Target, the endoribonuclease YbeY from Nocardioides sp.: MSIEILNESGHPLDVKRLAALSRFVMDRMRVHPLAELCIKAVDEPTIAQLNEQWMEKAGPTDVLAFPMDELRPGLVDEDPEEGVLGDLVLCPDVAARQGETAGHGTEAEIELLTVHGILHLLGYDHAEPEEHREMFGLQDELLAAWRAR

Starting minibinder: RRVRRLGGEMKALIHFSEFRAIRRLLRAAYARHGRPPRPRFATEPEPDGGATVAVLADAEILEEVLAQ

Modelled complex:
């Protein structure tokens, strides 16, 4: 199985829908069909510990990404490579509060964080300010296409 | 750049815009030292694009890469 999602957060999570979203994004980004991704949903104490350990920030956060293989889409004629894209660690309780504040709810926030996280795992775009802006445009397009299905 | 030494390893916090270059330099440095590459990375993806990447690698190799 190329996409694994584990809910260890104690918060309800639609694992099947999230796996389908992740597959949709990776396919649209032309990542190899067998490339591996793990998404783990955790509680606030767990992500706070990771956030402090890795990012040296106190308190919880909504998502952390752990890139592994560089599976970035290449030139049009390049074959995609098998490998491990990496891990995303999500905190659904933080996402729920952020989704409420943003006015779009928990599910929409989790989808946003997942798409954003996958693009970061791909190393997409952050070399220059213009590419950075284009990444957010791509993120919005992916979410809109997903939600129109 | 924020740097911390952790025994034989070192952790550096870099801007996401540097990630691709640092990653490639690390791969090359590990090859020159005849070591299997073992860098680990973590990032906090931020919707506004101010992402920071944590890099954890062998201290002598990461020091070499960051000096470039």
């Amino acid at each position: 199985m190329s996409i694994e999602i584990l809910n260890e957060s104690g918060h309800p999570l639609d694992v099947k829908r999230l796996a389908a979203l992740s597959r949709f994004v990776m396919d649209r980004m032309r990542v190899h069909p067998l490339a591996e991704l793990c998404i783990k949903a955790v509680d606030e104490p767990t992500i706070a510990q990771l956030n402090e350990q890795w990012m040296e920030k106190a308190g919880p956060t909504d998502v952390l990404a752990f890139p592994m293989d560089e599976l970035r889409p290449g030139l049009v004629d390049e074959d995609p490579e098998e490998g491990v894209l990496g891990d995303l660690v999500l905190c659904p309780d933080v996402a729920a509060r952020q989704g409420e504040t943003a006015g779009h709810g928990t599910e929409a926030e989790i989808e946003l964080l997942t798409v954003h996280g996958i693009l970061h795992l791909l190393g997409y775009d952050h070399a220059e300010p213009e590419e950075h802006r284009e990444m957010f445009g791509l993120q919005d397009e992916l979410l809109a296409a997903w939600r129109a299905r | 750049r924020r740097v911390r030494r952790l025994g034989g390893e070192m952790k550096a916090l870099i801007h996401f815009s540097e990630f691709r270059a640092i990653r490639r330099l690390l791969r090359a440095a590990y090859a020159r030292h005849g070591r299997p590459p073992r860098p680990r990375f973590a990032t906090e993806p931020e919707p506004d694009g101010g992402a920071t990447v944590a890099v954890l690698a062998d201290a002598e190799i990461l020091e070499e890469v960051l000096a470039q």

The site centers on the target's Val63–Pro67 strand, which pairs with the binder's third strand. Around it lie the target's Trp54, Met55, His116 and His120 in helices, and its Glu56, Asp62 and Glu70 in loops. All structures and outcomes here come from computation, not laboratory measurement.

Each trial mutates the parent, the best design so far. Residues belong to the binder unless marked as the target's.

## Trial 1: R2I

Arg2, in the first strand, forms a salt bridge with target Glu56. Would R2I hurt the binder's grip?

No, predicted binding holds steady. Ile2 makes no lasting contact, so this bridge seems dispensable.

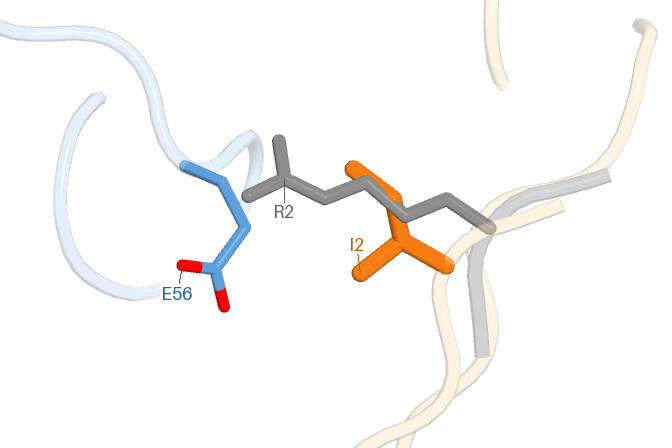
R2I beside target Glu56, with the old side chain gray, the new one orange and the target blue. Here and below, any dashes link polar atoms that lie close in one sampled model; a bond that most other predictions lack is treated as absent in the text.

## Trial 2: V53L

Val53, in the fourth strand, has no steady target contact. Is V53L worse at binding than the parent?

No, they are predicted to be comparable. Leu53 also stays off the target, which probably explains the tie.

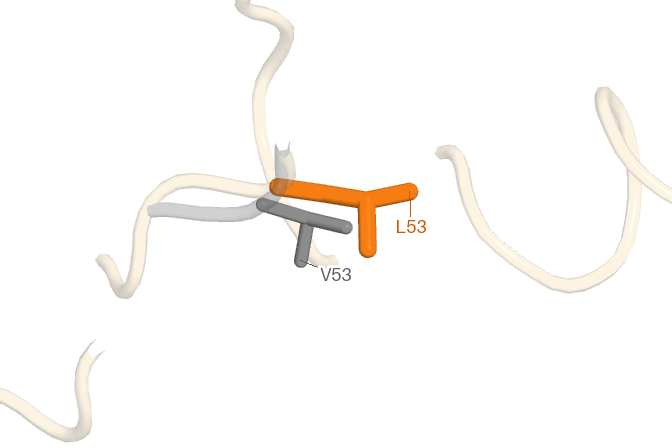
V53L, with no target residue near enough to draw.

## Trial 3: R4N+F16H

Arg4, in the first strand, grazes target Glu56, while Phe16, in the first helix, rests on target Gly123. Would switching to R4N+F16H improve our hit?

No, it is a predicted setback. Asn4 hydrogen-bonds to target Glu56, and His16 lies against target Asp125. Losing a hydrophobic ring may be costly, but either mutation could be responsible.

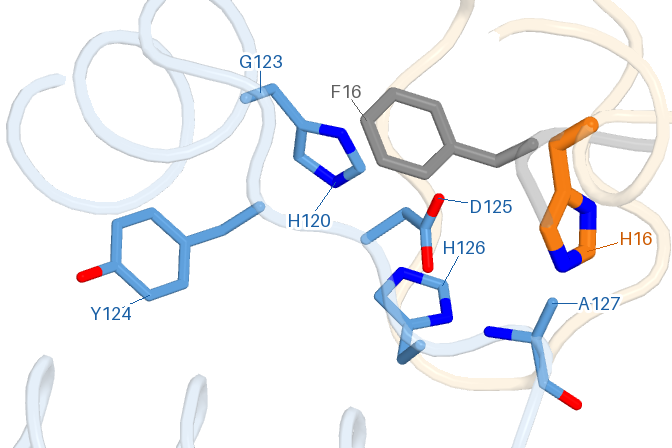
F16H near target His120 and Gly123–Ala127.

## Trial 4: A51H

Ala51, in the fourth strand, only brushes target His120. Would A51H loosen the binder's hold?

No, modelled binding stays about level. His51 hydrogen-bonds to target Asp125 and His126, while Arg40 leaves target Trp54. The new bonds may merely replace bonds to water.

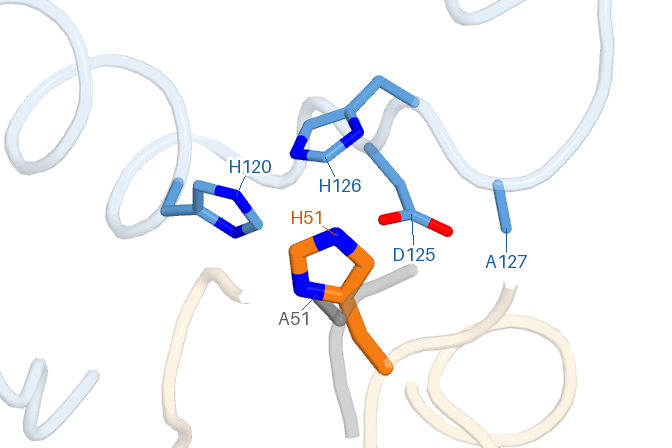
A51H with target His120, Asp125, His126 and Ala127.

## Trial 5: R23F

Arg23, in the first helix, hydrogen-bonds to the backbone of target Met68 and leans on target Glu70. Does R23F bind worse than the parent?

Yes, far worse, by prediction. Phe23 sits against target Asp69 and Glu70. A ring with no charge or hydrogen-bond donor probably suits this acidic loop poorly.

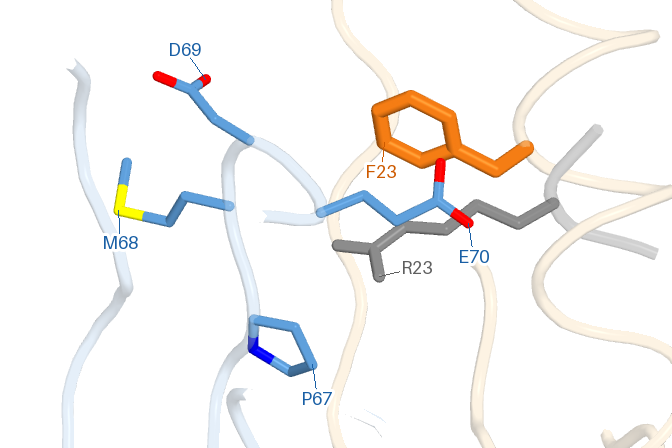
R23F beside target Pro67–Glu70.

## Trial 6: E44A

Glu44, in the third strand, forms a salt bridge with target Lys57, hydrogen-bonds to target Thr61 and touches target Leu64. Would adopting E44A improve our hit?

Yes, it is a predicted improvement and becomes the parent. Ala44 gives up those contacts and settles against target Met55. A small nonpolar group may fit here better than a carboxylate that must shed water.

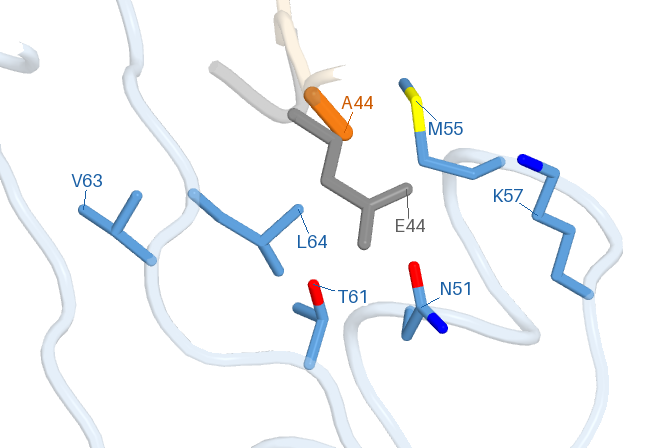
E44A among target Met55, Lys57, Thr61 and Leu64.

## Trial 7: L13M

Leu13, in the second strand, lies against target Met55 and Glu56. Would L13M hurt the grip?

Yes, it is expected to weaken binding. Met13 keeps only the contact with target Met55. Branched leucine may fill this spot better than flexible methionine.

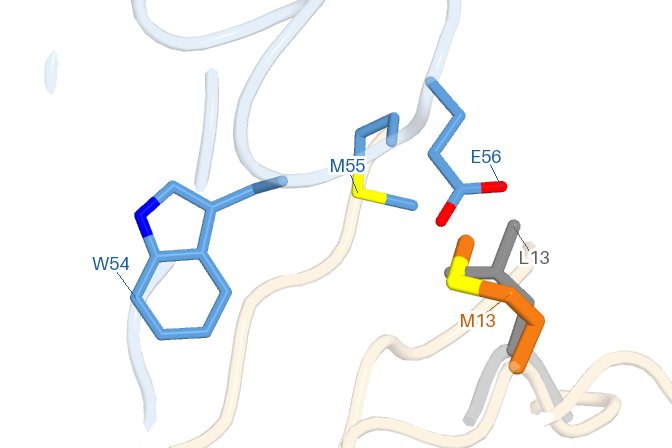
L13M beside target Trp54, Met55 and Glu56.

## Trial 8: L56W

Leu56, in the fourth strand, rests on target Trp54. Is L56W a poorer binder than the parent?

Yes, it is predicted to be much poorer. Trp56 touches the same residue, so the contacts do not explain the drop, though crowding is plausible.

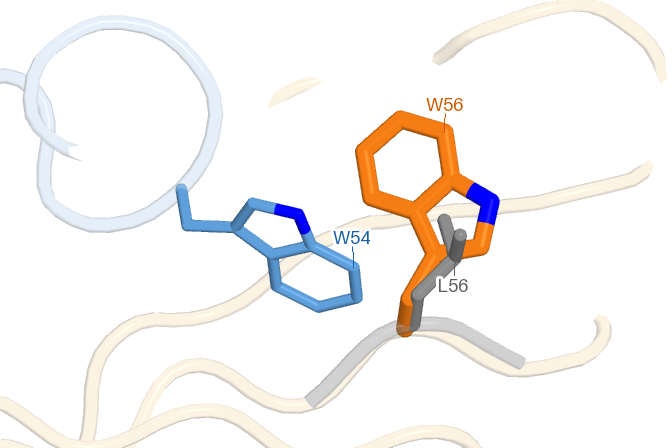
L56W against target Trp54.

## Trial 9: P45R

Pro45, in the third strand, now only grazes target Asp62 and Val63. Would trading the parent for P45R be an improvement?

Yes, predicted binding improves, and P45R is carried forward. Arg45 forms a salt bridge with target Asp62 and lies along target Val63, Leu113 and His116, while Thr43 gains a hydrogen bond to target His120. A long chain with a positive tip likely serves both the nonpolar surface and the acid.

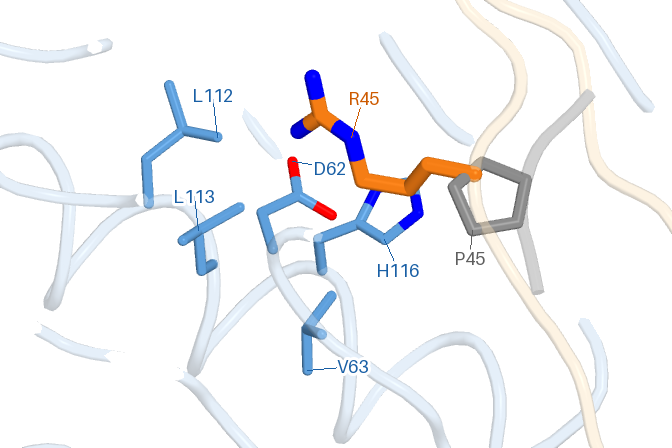
P45R with target Asp62, Val63, Leu113 and His116.

## Trial 10: R45G

Arg45 now reaches target Asp62, Val63, Leu113 and His116. Would R45G weaken the grip?

Yes, predicted binding falls sharply. Gly45 makes backbone hydrogen bonds to target Val63 and His116, but these apparently cannot replace the salt bridge and side-chain packing.

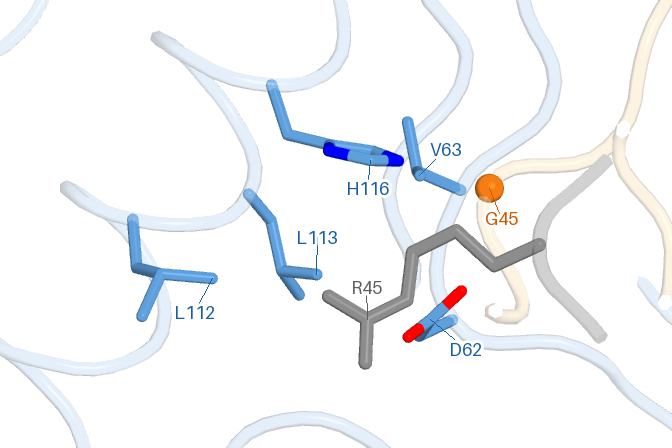
R45G with target Asp62, Val63, Leu113 and His116.

## Trial 11: R4K+T43I

Arg4 now forms a salt bridge with target Glu56. Thr43, in the third strand, pairs with the backbone of target Ala65, touches target Pro67 and hydrogen-bonds to target His120. Is R4K+T43I worse at binding than the parent?

No, it is predicted to be better, and both mutations are kept. Lys4 retains the bridge, and Ile43 retains the pairing while nestling against target Pro67 and His120. Added nonpolar packing may help, but neither mutation is tested alone.

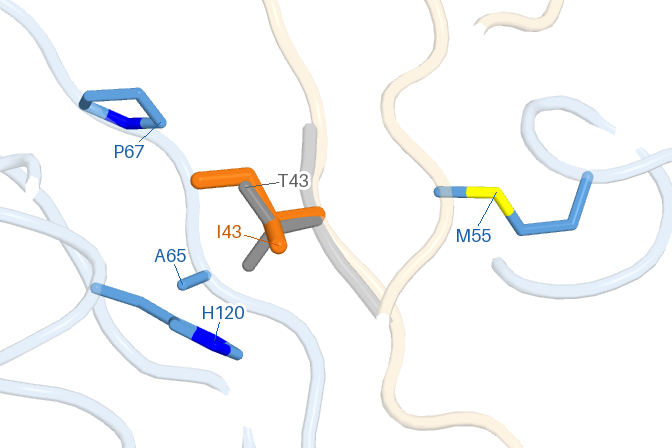
T43I among target Met55, Ala65, Pro67 and His120.

## Trial 12: R45K

Arg45 still pairs with target Asp62 and lies along target Val63, Leu113 and His116. Would switching to R45K improve our hit?

No, the predicted change is lateral, so the parent stays. Lys45 keeps the bridge and the neighbors, suggesting that either long, positive side chain serves.

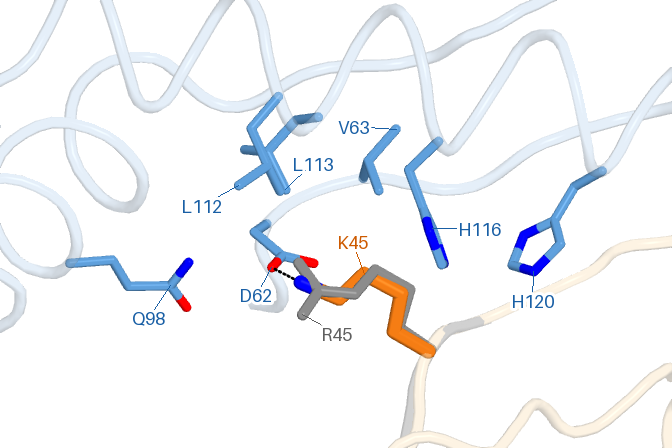
R45K with target Asp62, Val63, Leu113 and His116.

## Trial 13: F19V+A54F

Phe19, in the first helix, rests on target Pro67, and Ala54, in the fourth strand, touches target Trp54 and Met55. Would F19V+A54F hurt the grip?

Yes, modelled binding is far weaker. Val19 loses the target. Phe54 extends to target Glu56, while Lys4 loses its bridge and Leu13 leaves target Met55. Lost packing, crowding or both could be the cause.

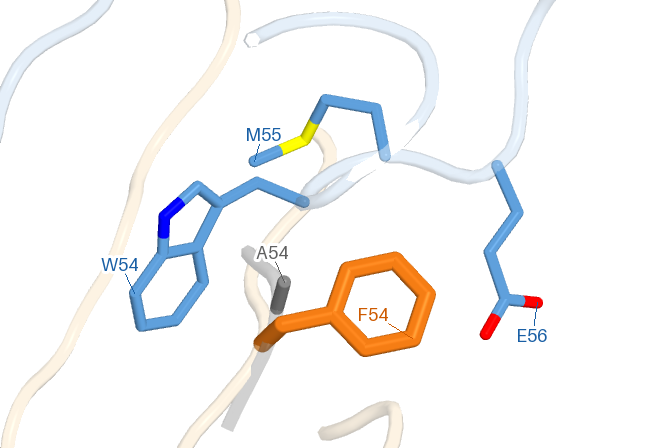
A54F beside target Trp54, Met55 and Glu56.

## Trial 14: R23Q+T52A

Arg23 engages target Glu70 and the backbone of target Met68, while Thr52, in the fourth strand, skims target Met55. Does R23Q+T52A bind worse than the parent?

Yes, it is predicted to be worse. Gln23 still touches target Glu70 but loses the hydrogen bond, and Ala52 remains marginal. Losing arginine is the likelier cause, given R23F, although T52A may contribute.

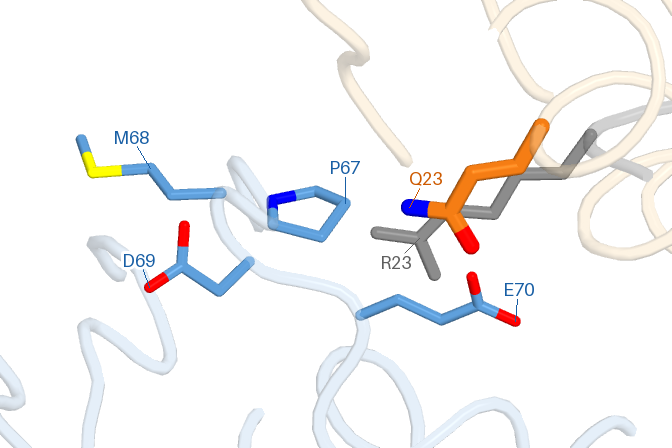
R23Q beside target Pro67–Glu70.

## Trial 15: R45W

Arg45 combines its bridge to target Asp62 with packing on target Val63, Leu113 and His116. Would adopting R45W improve our hit?

No, it is a computed setback. Trp45 spreads over target Val63, Ala65, His116, Gly117 and His120, but the bridge is gone. Bulk apparently cannot stand in for charge.

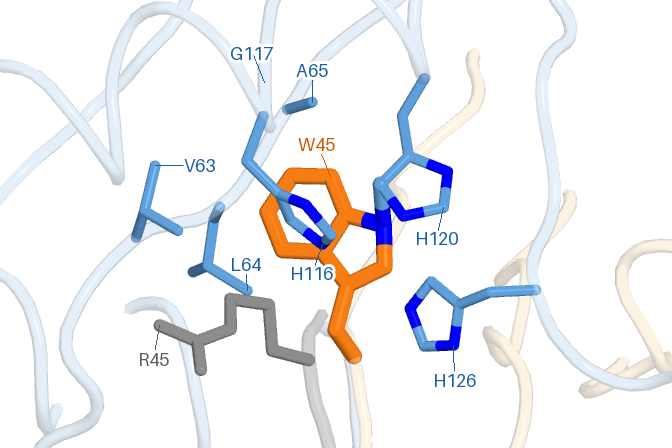
R45W among target Val63, Ala65, His116, Gly117 and His120.

## Trial 16: A54G

Ala54 sets its methyl group against target Trp54 and Met55. Would A54G loosen the hold?

No, binding is expected to hold steady, and the parent stays. Gly54 hardly reaches either residue, so the methyl group probably adds little.

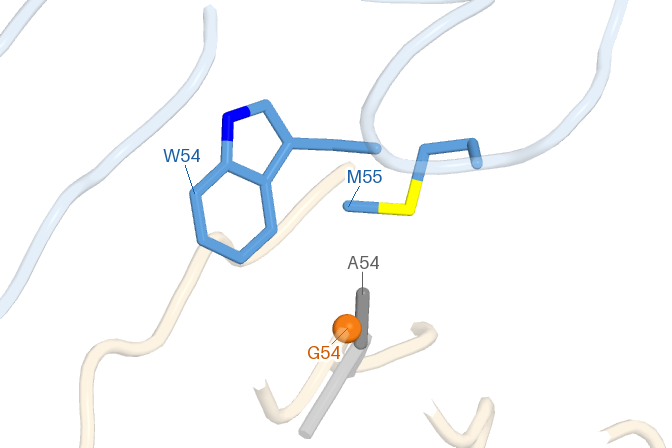
A54G beside target Trp54 and Met55.

## Trial 17: R20A

Arg20, in the first helix, forms a salt bridge with target Glu131. Is R20A worse at binding than the parent?

No, the predictions are comparable. Ala20 has no steady contact, and Lys4 also loses its bridge to target Glu56, so neither bridge seems essential.

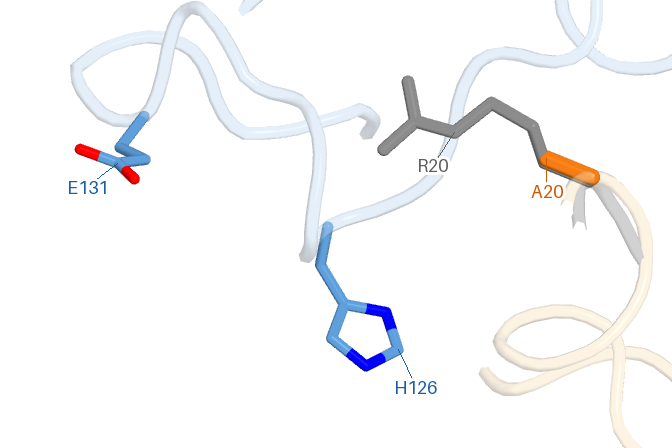
R20A near target His126 and Glu131.

## Trial 18: I43V

Ile43 pairs with the backbone of target Ala65 and sits against target Pro67 and His120. Would swapping the parent for I43V improve our hit?

No, it is a sideways move in the prediction. Val43 preserves these contacts, suggesting that either branched, nonpolar side chain fits.

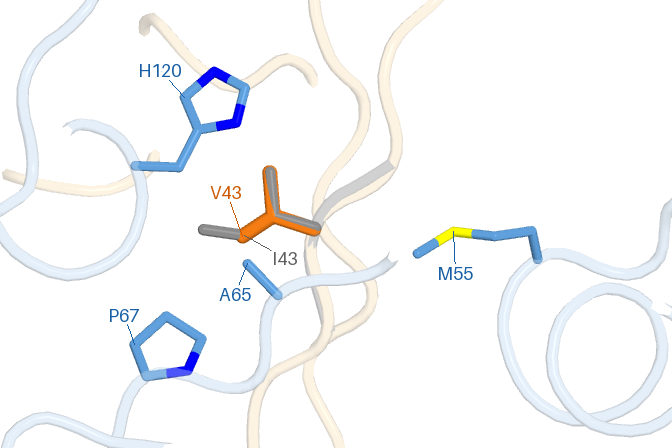
I43V among target Met55, Ala65, Pro67 and His120.

## What the target wants

The best design, from trial 11, carries R4K+T43I+E44A+P45R and is predicted to bind far better than the start: RRVKRLGGEMKALIHFSEFRAIRRLLRAAYARHGRPPRPRFAIAREPDGGATVAVLADAEILEEVLAQ

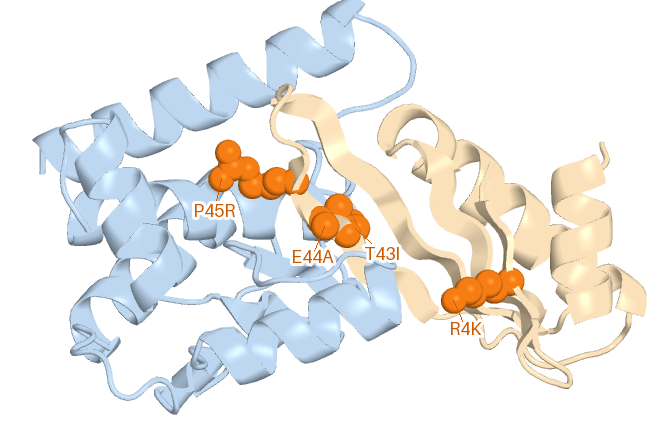
The final complex, with the target pale blue, the binder pale orange and the changed side chains as orange spheres.

The predictions favor a third strand paired with target Ala65. It carries isoleucine or valine at 43 against target Pro67 and His120, alanine at 44 beside target Met55, and arginine or lysine at 45 reaching target Asp62.

Around that strand, they favor Arg23 at the target's acidic loop, Leu13 on target Met55 and Leu56 on target Trp54. Keeping Phe16, Phe19 and a small residue at 54 is prudent, though the evidence against replacing them with histidine, valine and phenylalanine comes only from paired mutations. The salt bridges from positions 2 and 20 appear optional.

The predictions argue against glutamate at 44, proline, glycine or tryptophan at 45, phenylalanine and probably glutamine at 23, methionine at 13 and tryptophan at 56.